# Designing a nanobody against a bacterial universal stress protein

The target is a bacterial universal stress protein: MKILFCTGGSEKSENAIRAGTSLATKLGAEATVLSVGPPHDMINKLLGAEFRMSEVTIDTDRAVIKNTSKYAESGAKILKKAGINVIAKTARGEIADEILREAESGNYDFIVVSAKGKPGDRRLLGSNTRKVLAKAKIPVYVV

The starting nanobody, numbered sequentially rather than by an antibody scheme: EVQLVESGGGLVQAGGSLRLSCVASGITLSDNPNAWYRQPPGNERDWVATIYKGRIKYADSVKGRFTVSRDNAKNTLYLQMNSLEPEDTATYYCWDANNFIWGQGTLVTVSS

The two are predicted to dock like this:
Amino acid sequence: MKILFCTGGSEKSENAIRAGTSLATKLGAEATVLSVGPPHDMINKLLGAEFRMSEVTIDTDRAVIKNTSKYAESGAKILKKAGINVIAKTARGEIADEILREAESGNYDFIVVSAKGKPGDRRLLGSNTRKVLAKAKIPVYVV
Amino acid sequence: EVQLVESGGGLVQAGGSLRLSCVASGITLSDNPNAWYRQPPGNERDWVATIYKGRIKYADSVKGRFTVSRDNAKNTLYLQMNSLEPEDTATYYCWDANNFIWGQGTLVTVSS
């Protein structure tokens, strides 16, 4: 049995991993922790027009790649401490799309996601969780 | 853990002033590009200003009225907003580029 966990590095996403640890242990499951970083063009857009034409964009892109990897490893460490066989993976793109792509290309039995969205989102479910729930072809455990 | 927390929003009359704060934990703000964005009700997030090292850039709509500053000892980014107009009504967010993280936002309402 194989479980897909997702993290953006937030306390809430890591709490979702902790909540799913008991389930993974009871099932004797192995796991993957996926972290999805923003695409390059989104970083460029968000820096603002006057910064887009500078080395700042390149340095920021490299930092985002490094930090995305760090988030996946941090989430994997939670599961490793619980004795679960786990790997860390990264992807770049739209968060829900990359989660769904990994779920379809891998041999997973279900996905664990956080109910809560990014900071400042007041809806009951985050937009990425809603999109995953709408399109996933395997069971989704919402924490 | 990396976190940004905005504060200082509220209700203010046109012509008034507010100072917003963004406190960072788990990162050092002075090492990264940081920005203020705002989201008016029912609209997309708009860029307000970006700071990186000694360079600060502002959107044309806020130049001369808004000032960004950073207190490195407190690891805090500030937005001083003067001569506020009803069009400045929005949720204001701080953003760190290198960690690609947003704060939760703080609501500013400017009444006529």

Every structure and binding outcome here comes from prediction, not measurement.

1. Will N32D, P33T and R55L let the binder engage the target more strongly? Yes, it is predicted to. In CDR1, P33 rests against the target's L47 and V56, whereas threonine brings a hydroxyl and hydrogen-bonds to target T60. In CDR2, leucine keeps arginine's contact with target F51, without the charge. Position 32 makes no lasting contact either way. Binder Y52 also trades target F51 for a hydrogen bond to D59, while binder N98 loses its bond to T60. The three mutations share the credit and become the reference, the best design so far.

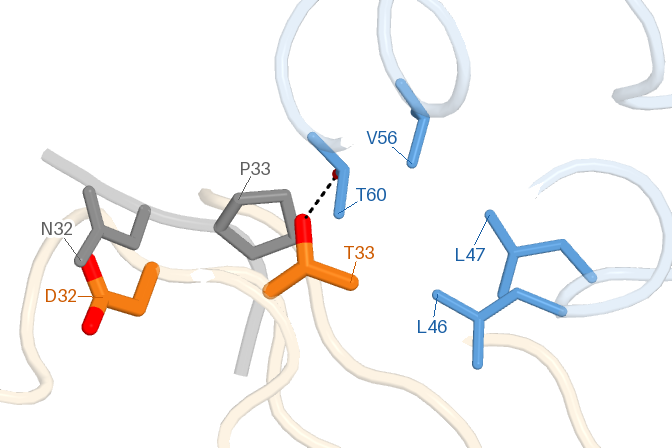
P33T and N32D with target L46, L47, V56 and T60, showing old side chains in gray, new ones in orange and target residues in blue. These views use one predicted model apiece and draw its polar contacts as dashes; only those that persist from model to model count as bonds in the text.

2. What is the verdict on Y52R, W95F and A97S? Highly detrimental to predicted binding. In the reference, Y52 lies against target V56 and bonds to D59, W95 covers target M42 and L46, and A97 only grazes the surface. Arginine might seem a natural partner for an aspartate, but the variant cannot be placed reliably on the target, so there are no new contacts to explain the loss.

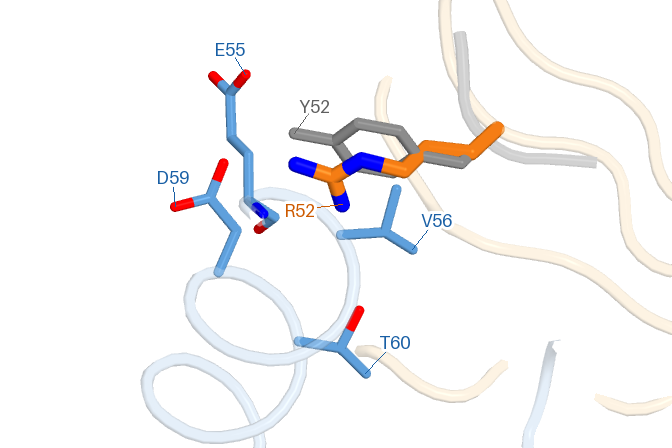
Y52R laid onto the reference pose, with target E55, V56, D59 and T60.

3. In what direction, if any, do T50G, L55Y and K57L move binding? Sharply downward, in the prediction. Glycine removes the side chain of T50, which bonds to the backbone of target L46 and touches L47. Leucine cannot reproduce K57's salt bridge to target E50, and tyrosine changes the residue facing target F51. No dependable pose emerges, perhaps because CDR2 gives up several holds at once.

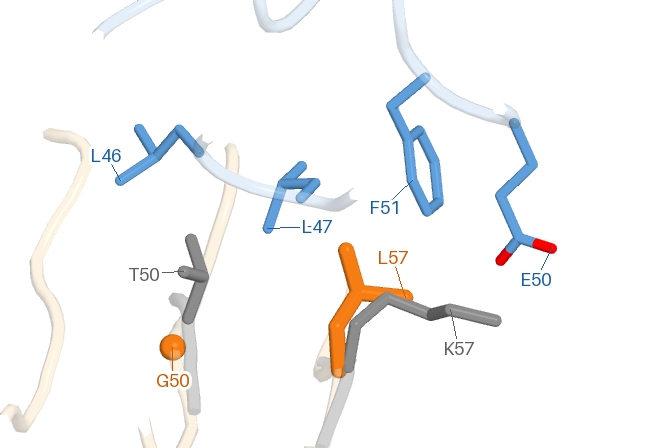
K57L and T50G laid onto the reference pose, with target L46, L47, E50 and F51.

4. Do T33N, N99W and F100L push affinity up or down? Predicted affinity goes far down. The reference uses T33 to bond to target T60 and N99 to bond to target N67 and Y71, while F100 in CDR3 nestles among target G37, P38, V64, T68 and Y71. Disturbing all three sites plausibly costs too much, but the variant's pose is too uncertain to say which matters most.

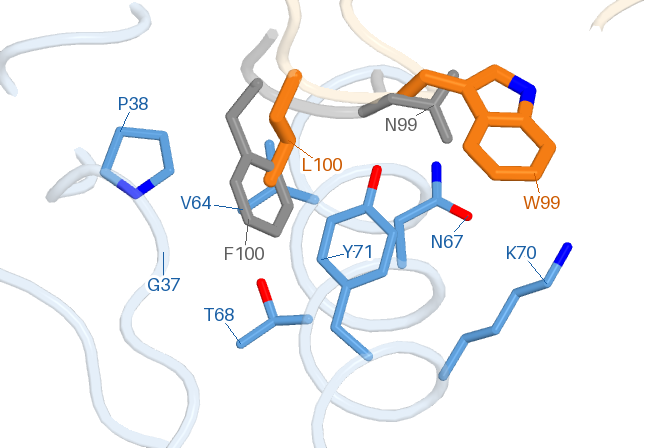
F100L and N99W with target residues including P38, V64, N67 and Y71.

5. What do Y52K, L55I and N98G do to the strength of the complex? They are predicted to weaken it. Lysine still meets target V56 but, despite its positive charge, does not replace tyrosine's bond to D59. Isoleucine only brushes target F51. Glycine keeps the backbone hydrogen bond to target N67, which needs no side chain, but loses the contact with A63. These small losses probably add up.

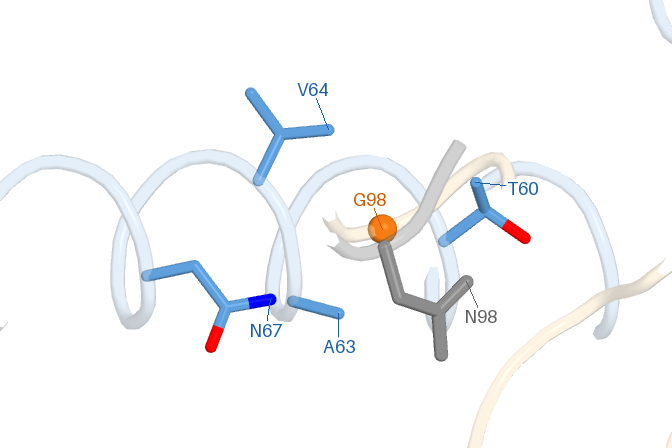
N98G with target T60, A63, V64 and N67.

6. Will A35G, L55W and N99H make the binder hold on more strongly? No, predicted binding is about the same, and the reference stays. Glycine gives up only a faint contact with target L46, and tryptophan takes over leucine's place against target F51. Histidine leans on target N67 without asparagine's hydrogen bonds to N67 and Y71. Those bonds may be dispensable, or another mutation may offset their loss.

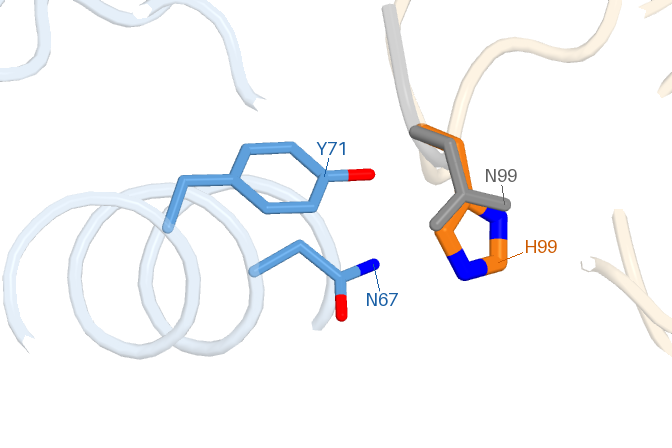
N99H with target N67 and Y71.

7. What is the verdict on Y52F and A97P? Strongly detrimental, by prediction. Phenylalanine lacks the hydroxyl that tyrosine can offer target D59. Proline restricts the CDR3 backbone where alanine sits close to target L46, T60 and V64. Either could be responsible, and the variant yields no trustworthy pose to distinguish them.

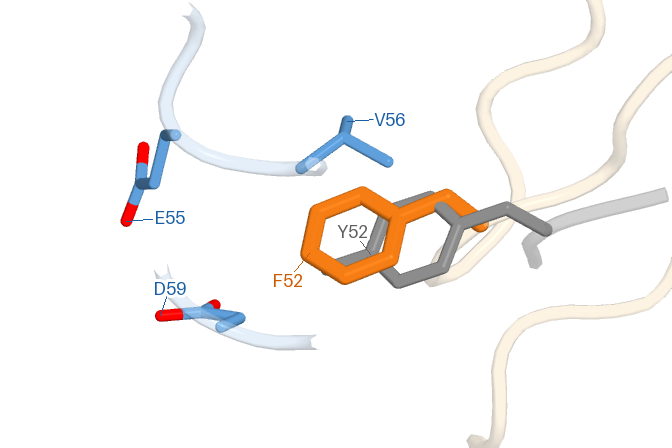
Y52F with target E55, V56 and D59.

8. Which way, if any, do Y52F, L55S and N98Q move binding? Steeply downward in the model, and the pose shifts. F52 still lies against target V56 and D59, but the hydrogen bond is gone. The small, polar serine loses target F51, and glutamine keeps target A63 without the backbone bond to N67. Keeping an aromatic ring at binder position 52 is apparently not enough to withstand these losses.

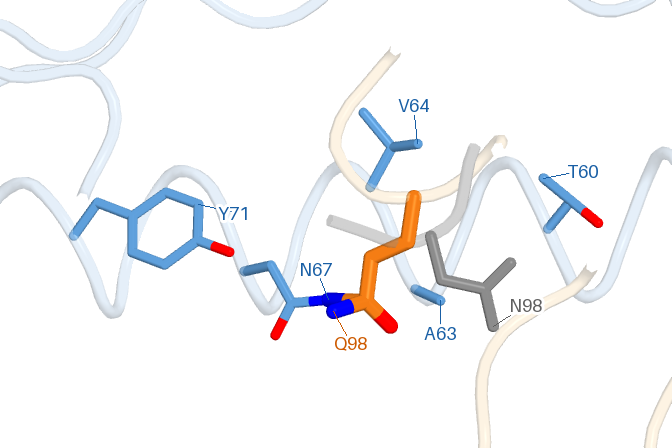
N98Q with target T60, A63, V64, N67 and Y71.

9. Do L55I and F100S raise or lower affinity? They lower the predicted affinity. Isoleucine maintains the contact with target F51 this time. Serine, however, reaches only P38 in the target pocket where phenylalanine also meets G37, V64, T68 and Y71. The likelier cause is therefore F100S, which puts a small polar group in a broad, largely nonpolar site.

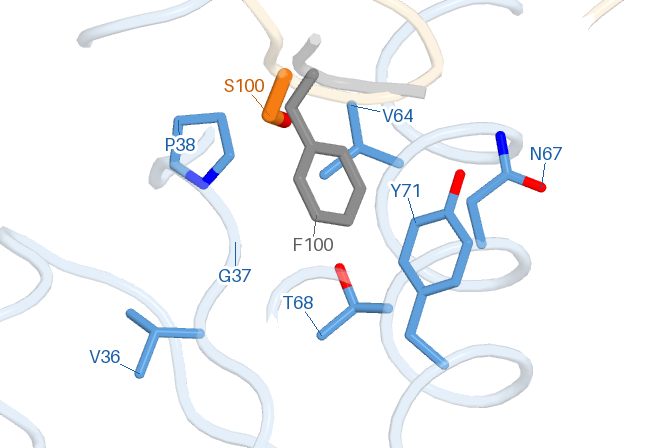
F100S with target residues including G37, P38, V64, T68 and Y71.

10. How do T50H, Y52K and F100L affect the strength of the complex? They weaken the modelled complex greatly. The mutations replace the threonine bonded to target L46's backbone, the tyrosine bonded to target D59, and the ring between target P38 and Y71. Leucine is hydrophobic but may fill that space less well. With no reliable placement for the variant, this remains a guess.

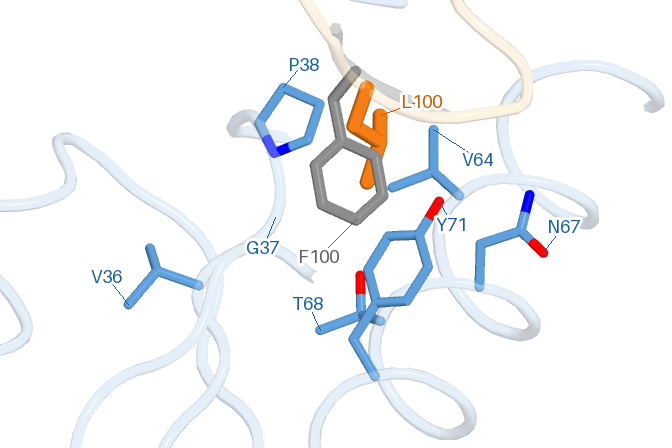
F100L laid onto the reference pose, with target residues including P38, V64, T68 and Y71.

11. Will I56T and K57R let the binder engage more strongly? Yes, according to the prediction. K57 forms a salt bridge with target E50 and touches F51. Arginine instead hydrogen-bonds to the backbone of target K45 and L46 and lies along L47 and G48. Its guanidinium group has several hydrogen-bond donors, which may suit neighboring backbone carbonyls. Position 56 has no steady contact before or after, though an indirect effect is possible. Both mutations join the reference.

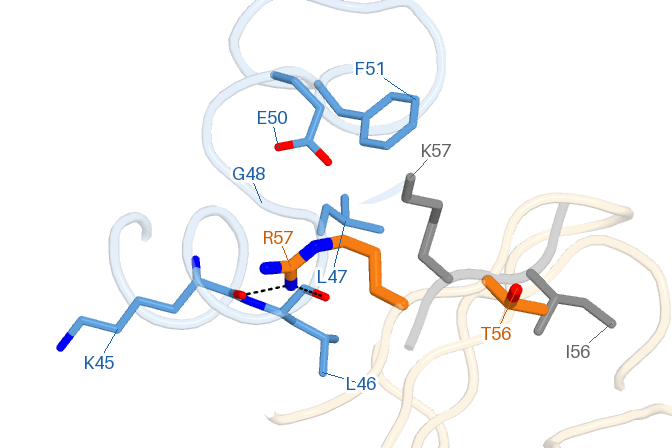
K57R and I56T with target K45, L46, L47, G48, E50 and F51.

12. What is the verdict on N34M, R57K and A97W? Neutral for predicted binding, so none is kept. Where alanine hardly reaches the target, tryptophan presses against its P38, M42, I43, L46 and T60. Lysine bonds to the backbone of target L46 and L47 but loses arginine's contacts with K45 and G48, and position 34 stays out of the interface. A gain at 97 may cancel a loss at 57, though the contacts cannot establish that.

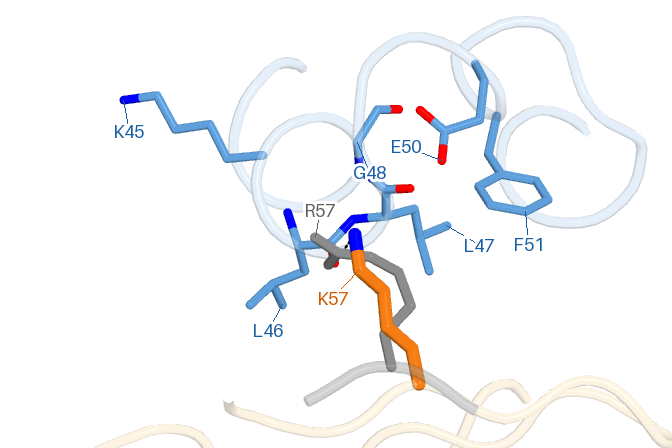
R57K with target K45, L46, L47, G48, E50 and F51.

13. In what direction, if any, do T50F, G54T and A97W move binding? Upward, in the prediction. Phenylalanine exchanges threonine's bond to the target backbone for nonpolar contact with I43, L47 and V56. Tryptophan fills out alanine's position against target M42, I43 and L46, while position 54 makes no stable contact. The two rings probably help by covering adjoining hydrophobic parts of the target's helices, this time with binder R57 retained. All three mutations enter the reference.

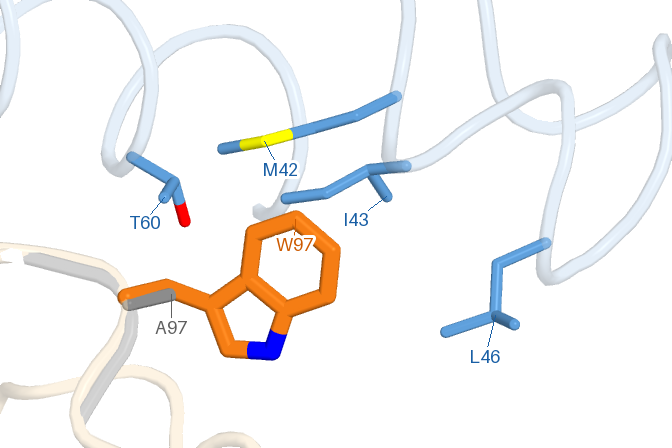
A97W with target M42, I43, L46 and T60.

14. Do T33D, F50W and N98Y push affinity up or down? Computed affinity falls a long way. Aspartate puts a charge where threonine bonds to target T60, tryptophan enlarges the ring facing target I43, L47 and V56, and tyrosine adds bulk beside target A63 and N67. Crowding or a buried charge could be to blame, but the model settles on no credible arrangement.

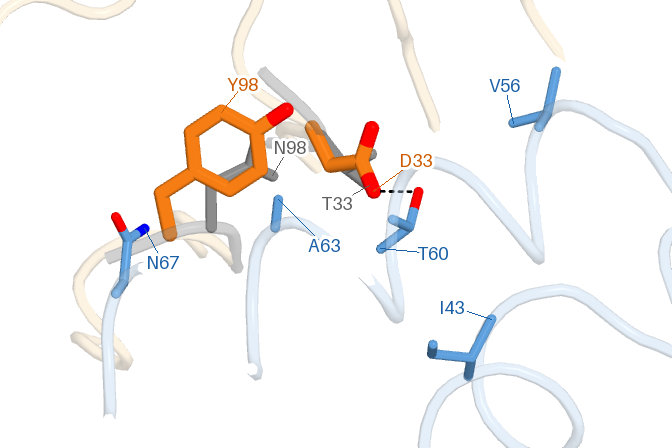
N98Y and T33D with target I43, V56, T60, A63 and N67.

15. What do T33L, Y52L and W97F do to the strength of the complex? They are expected to weaken it severely. L33 touches target L46 instead of bonding to T60, and L52 meets target L47 and V56 instead of bonding to D59. Binder K53 also loses its salt bridge to target E55. F97 remains well surrounded by target residues, including M42 and I43, so the missing polar interactions seem the better explanation.

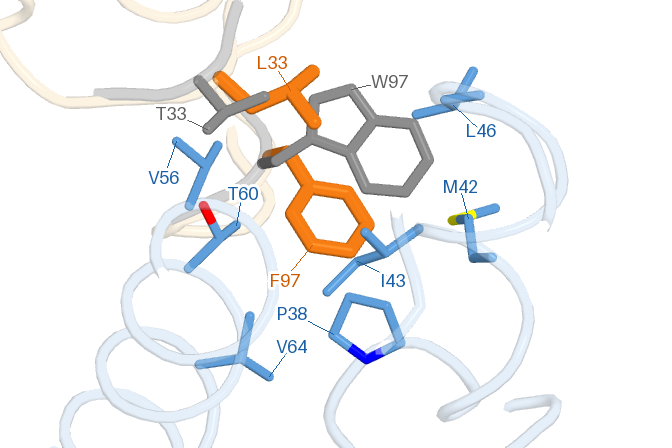
W97F and T33L with target residues including M42, I43, L46 and T60.

16. Will Y52M, W97M and F100I let the binder engage more strongly? No, less strongly, the prediction says. M52 reaches target L47 and V56 but loses D59. M97 keeps target M42 and I43 while trading L46 for T60, and I100 retains only P38 and Y71 of its target pocket. These side chains are all hydrophobic, but they seem to be poor substitutes for the three broad rings.

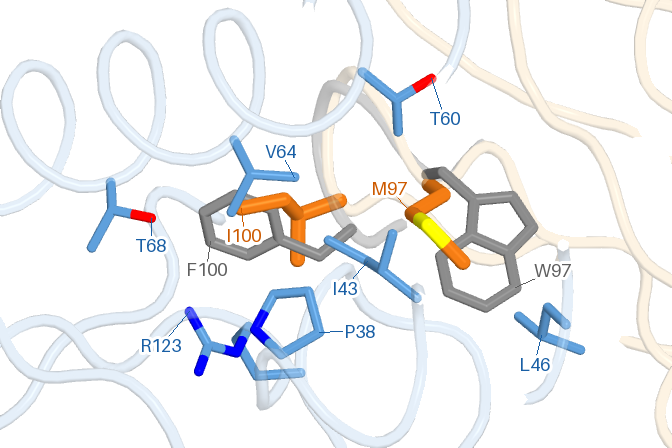
F100I and W97M with target residues including P38, I43, L46, V64 and T68.

The best design overall is variant 13, which carries N32D, P33T, T50F, G54T, R55L, I56T, K57R and A97W. Its interface is modelled with confidence, and it is predicted to bind far better than the starting nanobody.

Its sequence is: EVQLVESGGGLVQAGGSLRLSCVASGITLSDDTNAWYRQPPGNERDWVAFIYKTLTRYADSVKGRFTVSRDNAKNTLYLQMNSLEPEDTATYYCWDWNNFIWGQGTLVTVSS

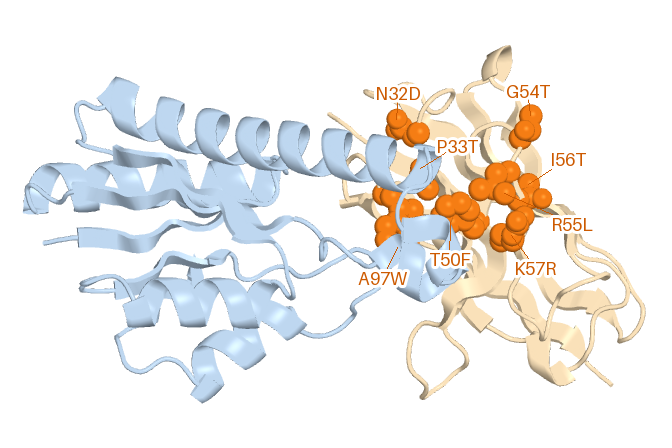
The whole final complex, with the target in pale blue, the binder in pale orange and side chains that differ from the start as orange spheres.

What does this target want from a binder? The predictions favor aromatic side chains over its hydrophobic surface: binder F50 against target I43, L47 and V56, binder W97 against target M42, I43 and L46, and binder F100 in the pocket around target P38, V64 and Y71. Binder L55 covers target F51, where tryptophan also appears tolerable.

Around that core, they favor specific polar partners: binder T33 for target T60, binder Y52 for target D59, and binder N98 for target A63 and N67. Binder N99 bonds to target N67 and Y71 but seems more negotiable. Arginine appears useful at binder position 57, although in the final model it only rests against target L47.

Because mutations always come in groups here, these preferences are inferences. Still, every variant that replaces binder T33, Y52, N98 or F100 fares worse. The predictions argue against shrinking the ring at 100, removing the hydroxyl at 52 or swapping it for a positive charge, and trading the hydrogen bonds to target T60 and D59 for nonpolar contact alone.